Client: My target is a blue (type 1) copper domain-containing protein from Burkholderiaceae, possibly a single domain of it: MLPKILFMGTRVIALAIISSSVWAAEPASVRVRLSDGENGRMSLSLSPSKVAAGPVEFTIENESHTMKHEFMIIRWSGSDVALPYYSKTQQVAEDKLKGLQGIEDLNQREIVTARFSLKPGRYLVFCNEPGHYRSAMYSDLIVGPEN

The starting design is an 86-residue minibinder: VASEADKRNYEIAVLFDGEEVIISRRALSAVAAALRIAQLLLRRKMKPGDEAALQTDDGQRFIARLNEDGSLTARSLDTPEVLTAQ

Backbone model:
Amino acid sequence: MLPKILFMGTRVIALAIISSSVWAAEPASVRVRLSDGENGRMSLSLSPSKVAAGPVEFTIENESHTMKHEFMIIRWSGSDVALPYYSKTQQVAEDKLKGLQGIEDLNQREIVTARFSLKPGRYLVFCNEPGHYRSAMYSDLIVGPEN
Amino acid sequence: VASEADKRNYEIAVLFDGEEVIISRRALSAVAAALRIAQLLLRRKMKPGDEAALQTDDGQRFIARLNEDGSLTARSLDTPEVLTAQ
């Protein structure tokens, strides 16, 4: 069975609809630093950790020389509310989450800029490489009202 | 000295499953940027045979396909360029 995005006429039309609107807005900017950390605690830092609602551009750098890391983002109640988790694979259970977005498997020293449109709310940003979420590789992002 | 000086920044809009994300990275070519961006954004969302649309800000267009063996192919719609990688 073909995947649900494979609607032959629609796919061609979707390519034509990638439009100038994606290039128009001046986004808020957040620097994301992914590092192996110290003392068994991995690090994901956001600068700033509060932004206005709307387009947000994340500049994501994997500072590790030895490990891949990820940038996963979801609207969530906060880092003190545990995400669903699979102990067997040592990963957040992504298939149980709605609205999860992310940039997966960044190689060592890789830098990527990604722009998302974020509604007001509290977001959790985390790495989902095996074991990293439980090694504290997450941070809260607060998205306020639009200015 | 190194090939790093030959890399350019590519800003690419990705459309998959009704969602649109803009991603930028440095790469040696637009097709290489498209392939890496598909790996970074789409691999775990796609099933074999799925396709996604990618377009640079200067209008270069690509299709990314997840192959049966788990590799991804980025194919230009405007030139003969194609790349495949795991």

How does it sit?

Consultant: Every structure and binding effect here is computed, not measured. The binder's second strand pairs with a target strand, its Ile22 and Ser24 making backbone hydrogen bonds to target Arg115 and Thr113. Its sheet also covers a hydrophobic stretch that includes target Leu15, Ile18 and Trp23. From its first helix, Arg36, Leu40 and Arg44 reach the region around target Ile103 to Glu110.

Client: What does the binder mutation Arg36Gln do?

Consultant: Arg36 forms a salt bridge with target Glu110 and a hydrogen bond to the backbone of target Asp105. With glutamine, predicted affinity falls, and no reliable pose emerges. A shorter, neutral side chain probably cannot stand in for arginine.

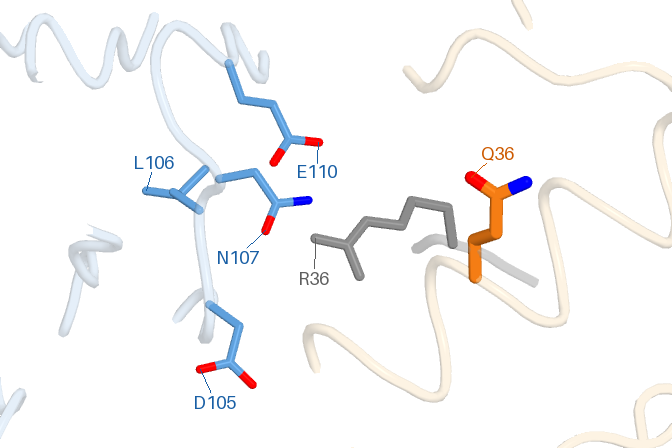
Arg36Gln near target Asp105 and Glu110, with the old side chain gray, the new one orange and target residues blue. These views use one predicted model apiece and draw its polar contacts as dashes; the text goes by what most predictions agree on, which may be fewer bonds.

Client: And Arg36Phe?

Consultant: This replaces the same link to target Asp105 and Glu110, and is computed to be unfavorable. The binder's placement is uncertain, but a phenyl ring offers neither a charge nor a hydrogen bond donor, which may explain the loss.

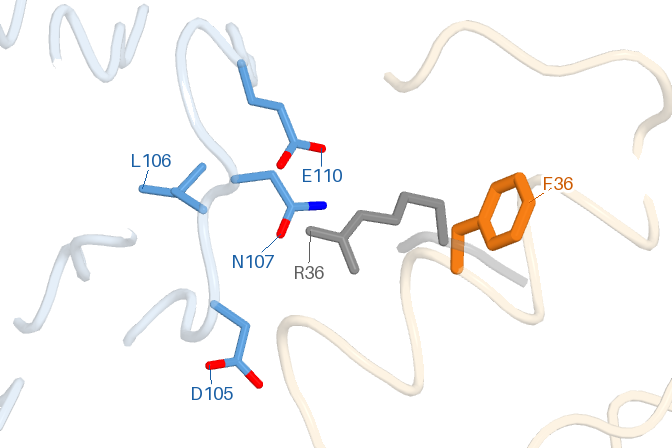
Arg36Phe beside target Asp105, Leu106, Asn107 and Glu110.

Client: What about Arg36Gly?

Consultant: The side chain that reaches target Asp105 and Glu110 is removed altogether. Predicted affinity is lower, again without a dependable pose. Besides giving up those interactions, glycine may loosen the binder's helix.

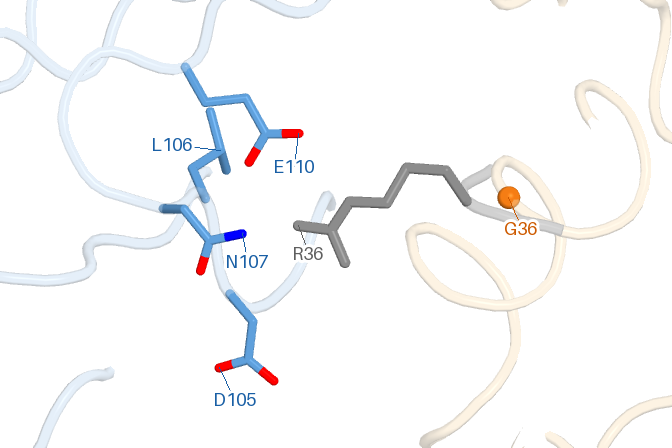
Arg36Gly with the target's Asp105 to Asn107 loop and Glu110.

Client: How does Ile22Glu fare on the pairing strand?

Consultant: Ile22 rests against target Val22, Trp23 and Arg115. The variant gives a large predicted loss and cannot be placed with confidence. Burying a carboxylate among these side chains is probably costly, even with an arginine nearby.

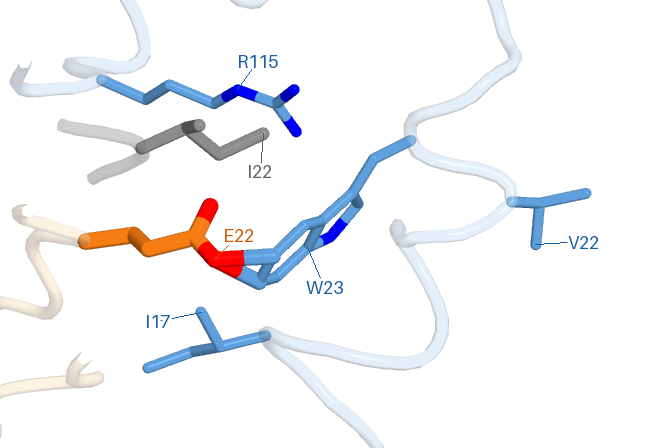
Ile22Glu among target Ile17, Val22, Trp23 and Arg115.

Client: What happens with Glu11Arg?

Consultant: Glu11, on the binder's first strand, lies against target Trp23 and forms a salt bridge with target Arg115. Predicted affinity rises sharply, and this variant becomes the working design. The arginine keeps the Trp23 contact but puts a like charge near Arg115, so the contacts do not explain the gain. Arginine may suit the indole ring better, or benefit from nearby target Glu57, though both ideas are conjecture.

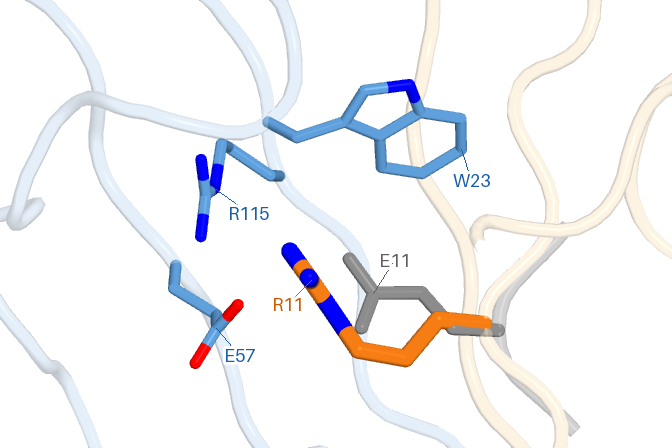
Glu11Arg with target Trp23, Glu57 and Arg115.

Client: On that background, what does Leu77Ser do?

Consultant: Leu77, in a binder loop, only grazes target Leu15. The modelled interface deteriorates. Serine makes no lasting contact with the target. A little hydrophobic cover may be lost, but so faint a contact is a thin explanation.

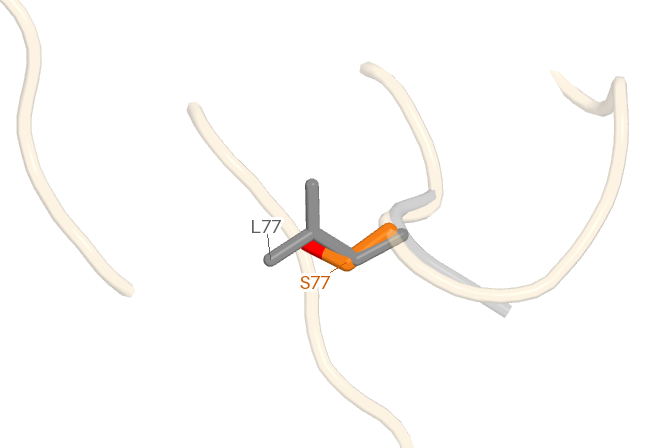
Leu77Ser, with the old binder laid onto the new pose and no target residue close enough to draw.

Client: And Ala13Glu?

Consultant: Ala13, on the first strand, sits against target Trp23. Predicted affinity is far lower. The pose shifts, and binder Glu13 and Glu20 hydrogen-bond to target Ser21, while Glu20 leaves target Val22 and binder Asp57 leaves Trp23. A larger, charged residue apparently fits poorly here, and the new bonds do not compensate.

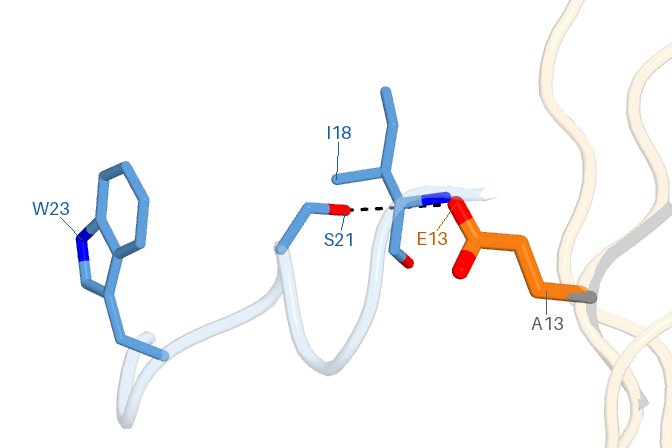
Ala13Glu near target Ile18, Ser21 and Trp23.

Client: How does Ile22Glu behave with the binder's Arg11 in place?

Consultant: Ile22 still nestles against target Val22, Trp23 and Arg115. The mutation is again computed to be strongly unfavorable, with no trustworthy pose. The preference for isoleucine over glutamate seems to hold whichever charge sits at binder position 11.

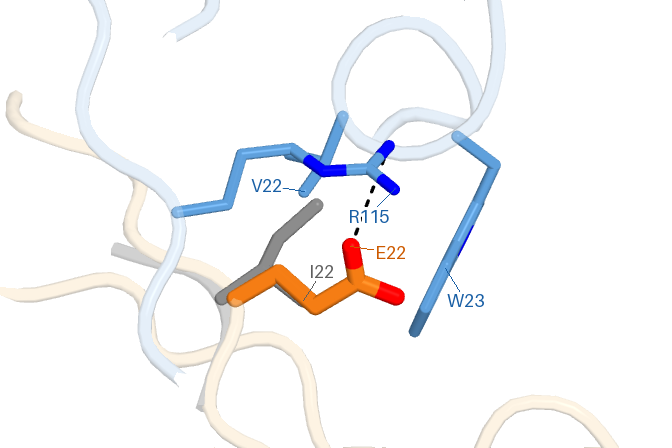
Ile22Glu beside target Val22, Trp23 and Arg115.

Client: What about Arg11Trp?

Consultant: The binder's Arg11 leans on target Trp23, close to target Arg115. Predicted affinity falls steeply, and the binding arrangement is unresolved. Removing the like charge evidently is not enough, and the rigid indole may be too bulky.

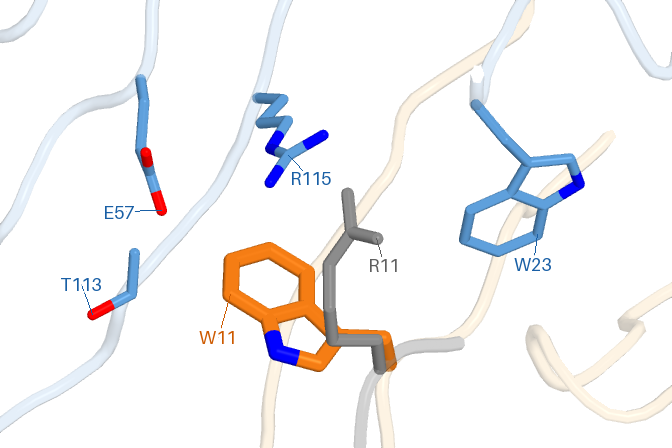
Arg11Trp with target Trp23, Glu57, Thr113 and Arg115.

Client: And a smaller ring, Arg11His?

Consultant: It replaces the same arginine against target Trp23, and the result is a large predicted loss. Histidine only brushes that tryptophan. Being shorter and mostly neutral, it probably lacks arginine's reach and charge.

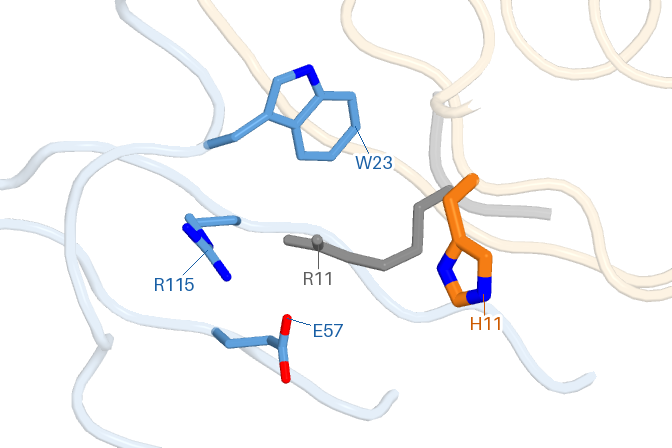
Arg11His near target Trp23, Glu57 and Arg115.

Client: What does Arg25Leu do?

Consultant: Arg25, on the second strand, forms a salt bridge with target Glu110. The modelled interface improves greatly, and the working design becomes Glu11Arg/Arg25Leu. Leucine itself makes only light contact with target Ile111 and Val112, but the binder's helix engages further. Its Leu40 meets target Val112, Leu41 meets target Ile103, and Arg44 hydrogen-bonds to the backbone of target Leu100 while giving up target Glu70. A compact hydrophobic residue plausibly lets that helix settle more snugly.

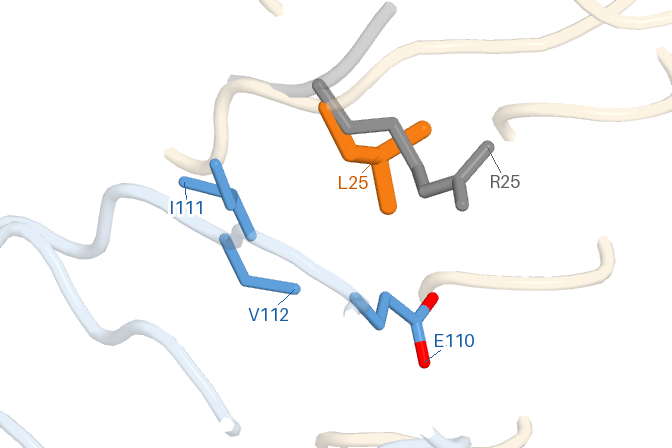
Arg25Leu alongside target Glu110, Ile111 and Val112.

Client: From there, how does Arg11Phe fare?

Consultant: The binder's Arg11 has target Trp23 as its packing partner. With phenylalanine, predicted affinity is much lower. The ring finds no stable contact, the pose moves, and binder Leu40 loses target Val112. As with the other rings, this suggests that the site prefers a long, flexible cation.

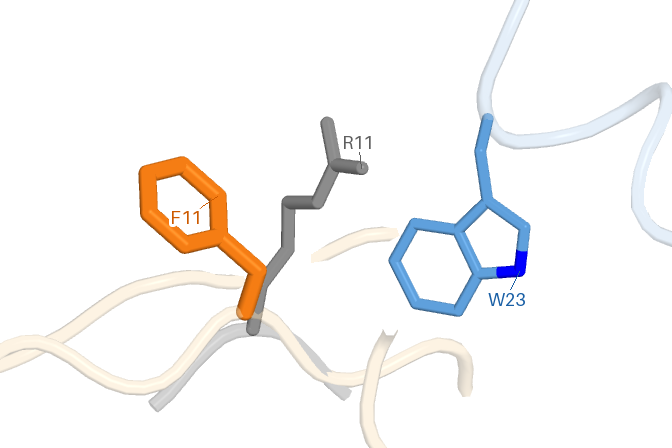
Arg11Phe with target Trp23.

Client: What about Leu25Val?

Consultant: Leu25 lightly touches target Ile111 and Val112. The change is computed to be unfavorable. Valine does sit against Val112, but binder Ile23 loses target Ala114, binder Leu41 loses target Ile103, and binder Arg44 loses its hydrogen bond to target Leu100. The shorter, beta-branched residue may gain its local fit at its neighbors' expense.

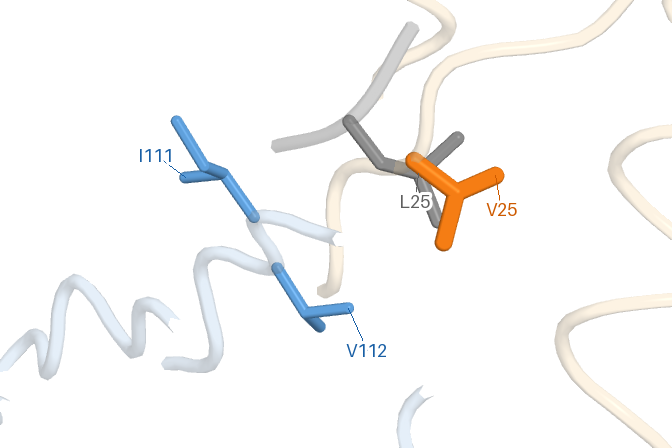
Leu25Val beside target Ile111 and Val112.

Client: And Arg36Met?

Consultant: Arg36 still links target Glu110 and the backbone of target Asp105. The modelled interface deteriorates markedly. Methionine merely skims Glu110, while binder Leu40 parts from target Val112 and binder Arg44 from target Leu100. Length without charge or hydrogen bond donors seems insufficient to anchor the helix.

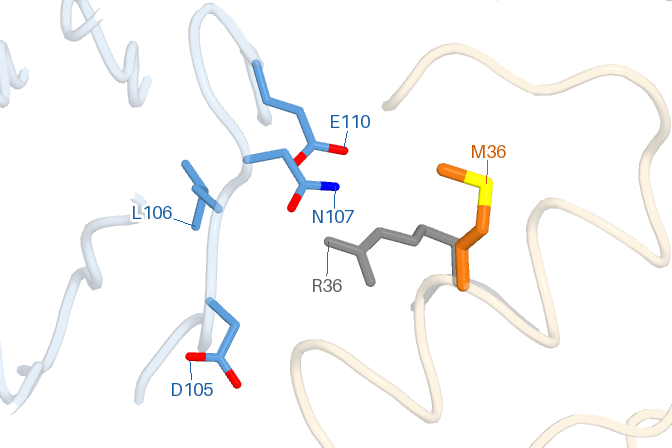
Arg36Met near target Asp105, Leu106, Asn107 and Glu110.

Client: What happens with Arg75Val?

Consultant: Arg75, on the binder's fifth strand, has no persistent target contact. Predicted affinity is essentially unchanged, so the mutation is not kept. Valine finds no partner either, and although binder Gln55 loses its contact with target Ile18, that appears to matter little.

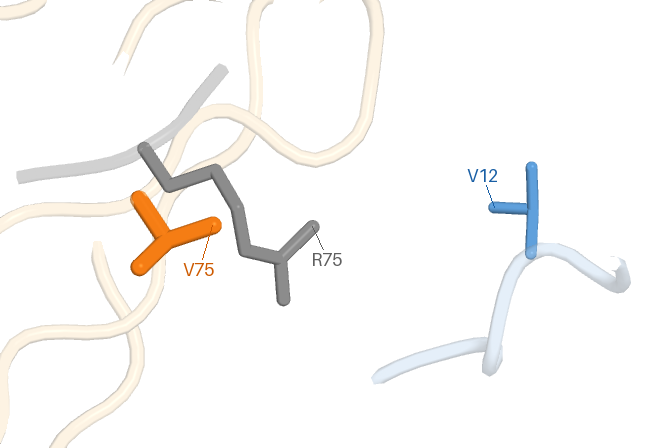
Arg75Val with target Val12.

Client: How about Leu41Tyr?

Consultant: Leu41, on the first helix, lies against target Ile103. There is a predicted gain, and the mutation joins the working design. Tyrosine rests on the same isoleucine, so no new partner accounts for the result. Its broader ring may cover that hydrophobic surface more fully.

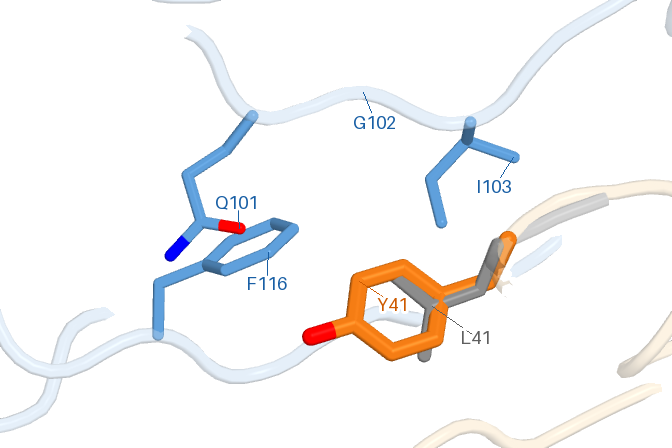
Leu41Tyr with target Gln101, Gly102, Ile103 and Phe116.

Client: What does Leu77Lys do?

Consultant: In the working design, Leu77 just grazes target Val12. Predicted affinity stays about level, and leucine is retained. Lysine holds no steady contact. Neither does serine, so the predicted loss with that earlier variant probably reflects something beyond the missing contact, perhaps loop shape or the different background.

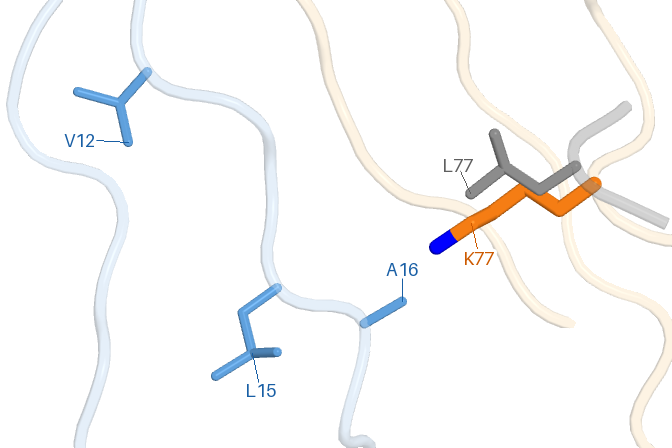
Leu77Lys near target Val12, Leu15 and Ala16.

Client: And Asp50Glu?

Consultant: Asp50, on the binder's third strand, makes marginal contact with the target's own Arg11. The mutation is computed to be about neutral and is not carried forward. Glutamate has no consistent target partner, which fits a conservative change at the rim of the interface.

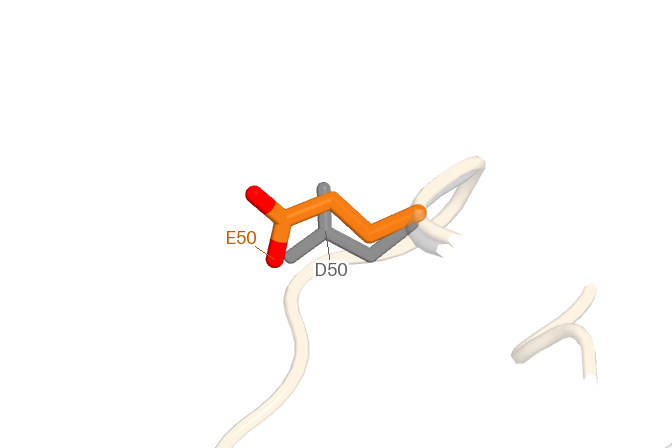
Asp50Glu, with the old binder overlaid on the new pose and no target residue near enough to show.

Client: Which design comes out best overall?

Consultant: Glu11Arg/Arg25Leu/Leu41Tyr, with far higher predicted affinity than the start and a confidently modelled interface: VASEADKRNYRIAVLFDGEEVIISLRALSAVAAALRIAQLYLRRKMKPGDEAALQTDDGQRFIARLNEDGSLTARSLDTPEVLTAQ

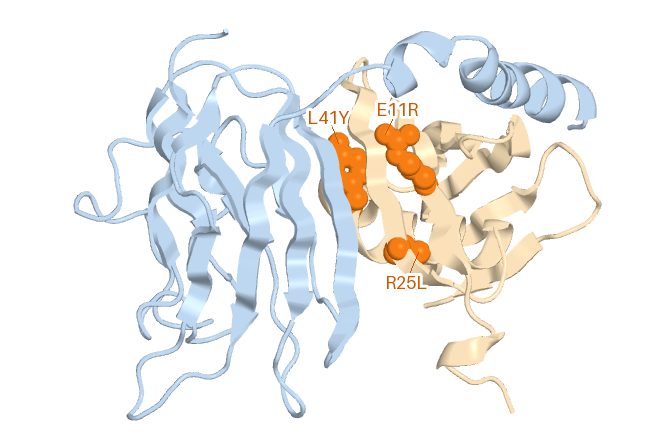
The whole final complex, with the target pale blue, the binder pale orange and side chains that differ from the start as orange spheres.

Client: So what does this target want from a binder?

Consultant: The predictions favor a paired strand with close packing on either side. Binder Ile22 and Ser24 supply the backbone hydrogen bonds, while binder Val21 and Ile23 cover target Phe116 and Ala114. Around target Trp23, the favored binder residues are arginine at 11, a small side chain at 13 and a hydrophobic one at 22.

On the binder's helix, they favor arginine at 36, bridging target Glu110 and the Asp105 backbone, and tyrosine over leucine at 41, against target Ile103. Binder Leu40 adds hydrophobic packing and binder Arg44 pairs with target Glu94 and Glu104, although no variant tests either. Leucine at binder position 25 is preferred to arginine or valine, apparently because it helps that helix seat.

The predictions argue against glutamate at binder positions 11, 13 and 22, aromatic rings at 11, neutral replacements at 36 and serine at 77. Positions 50 and 75 look tolerant of the changes tried. A salt bridge alone is no reason to keep a residue: the one from position 36 appears valuable, yet the largest predicted gains come from mutations that give up those from 11 and 25.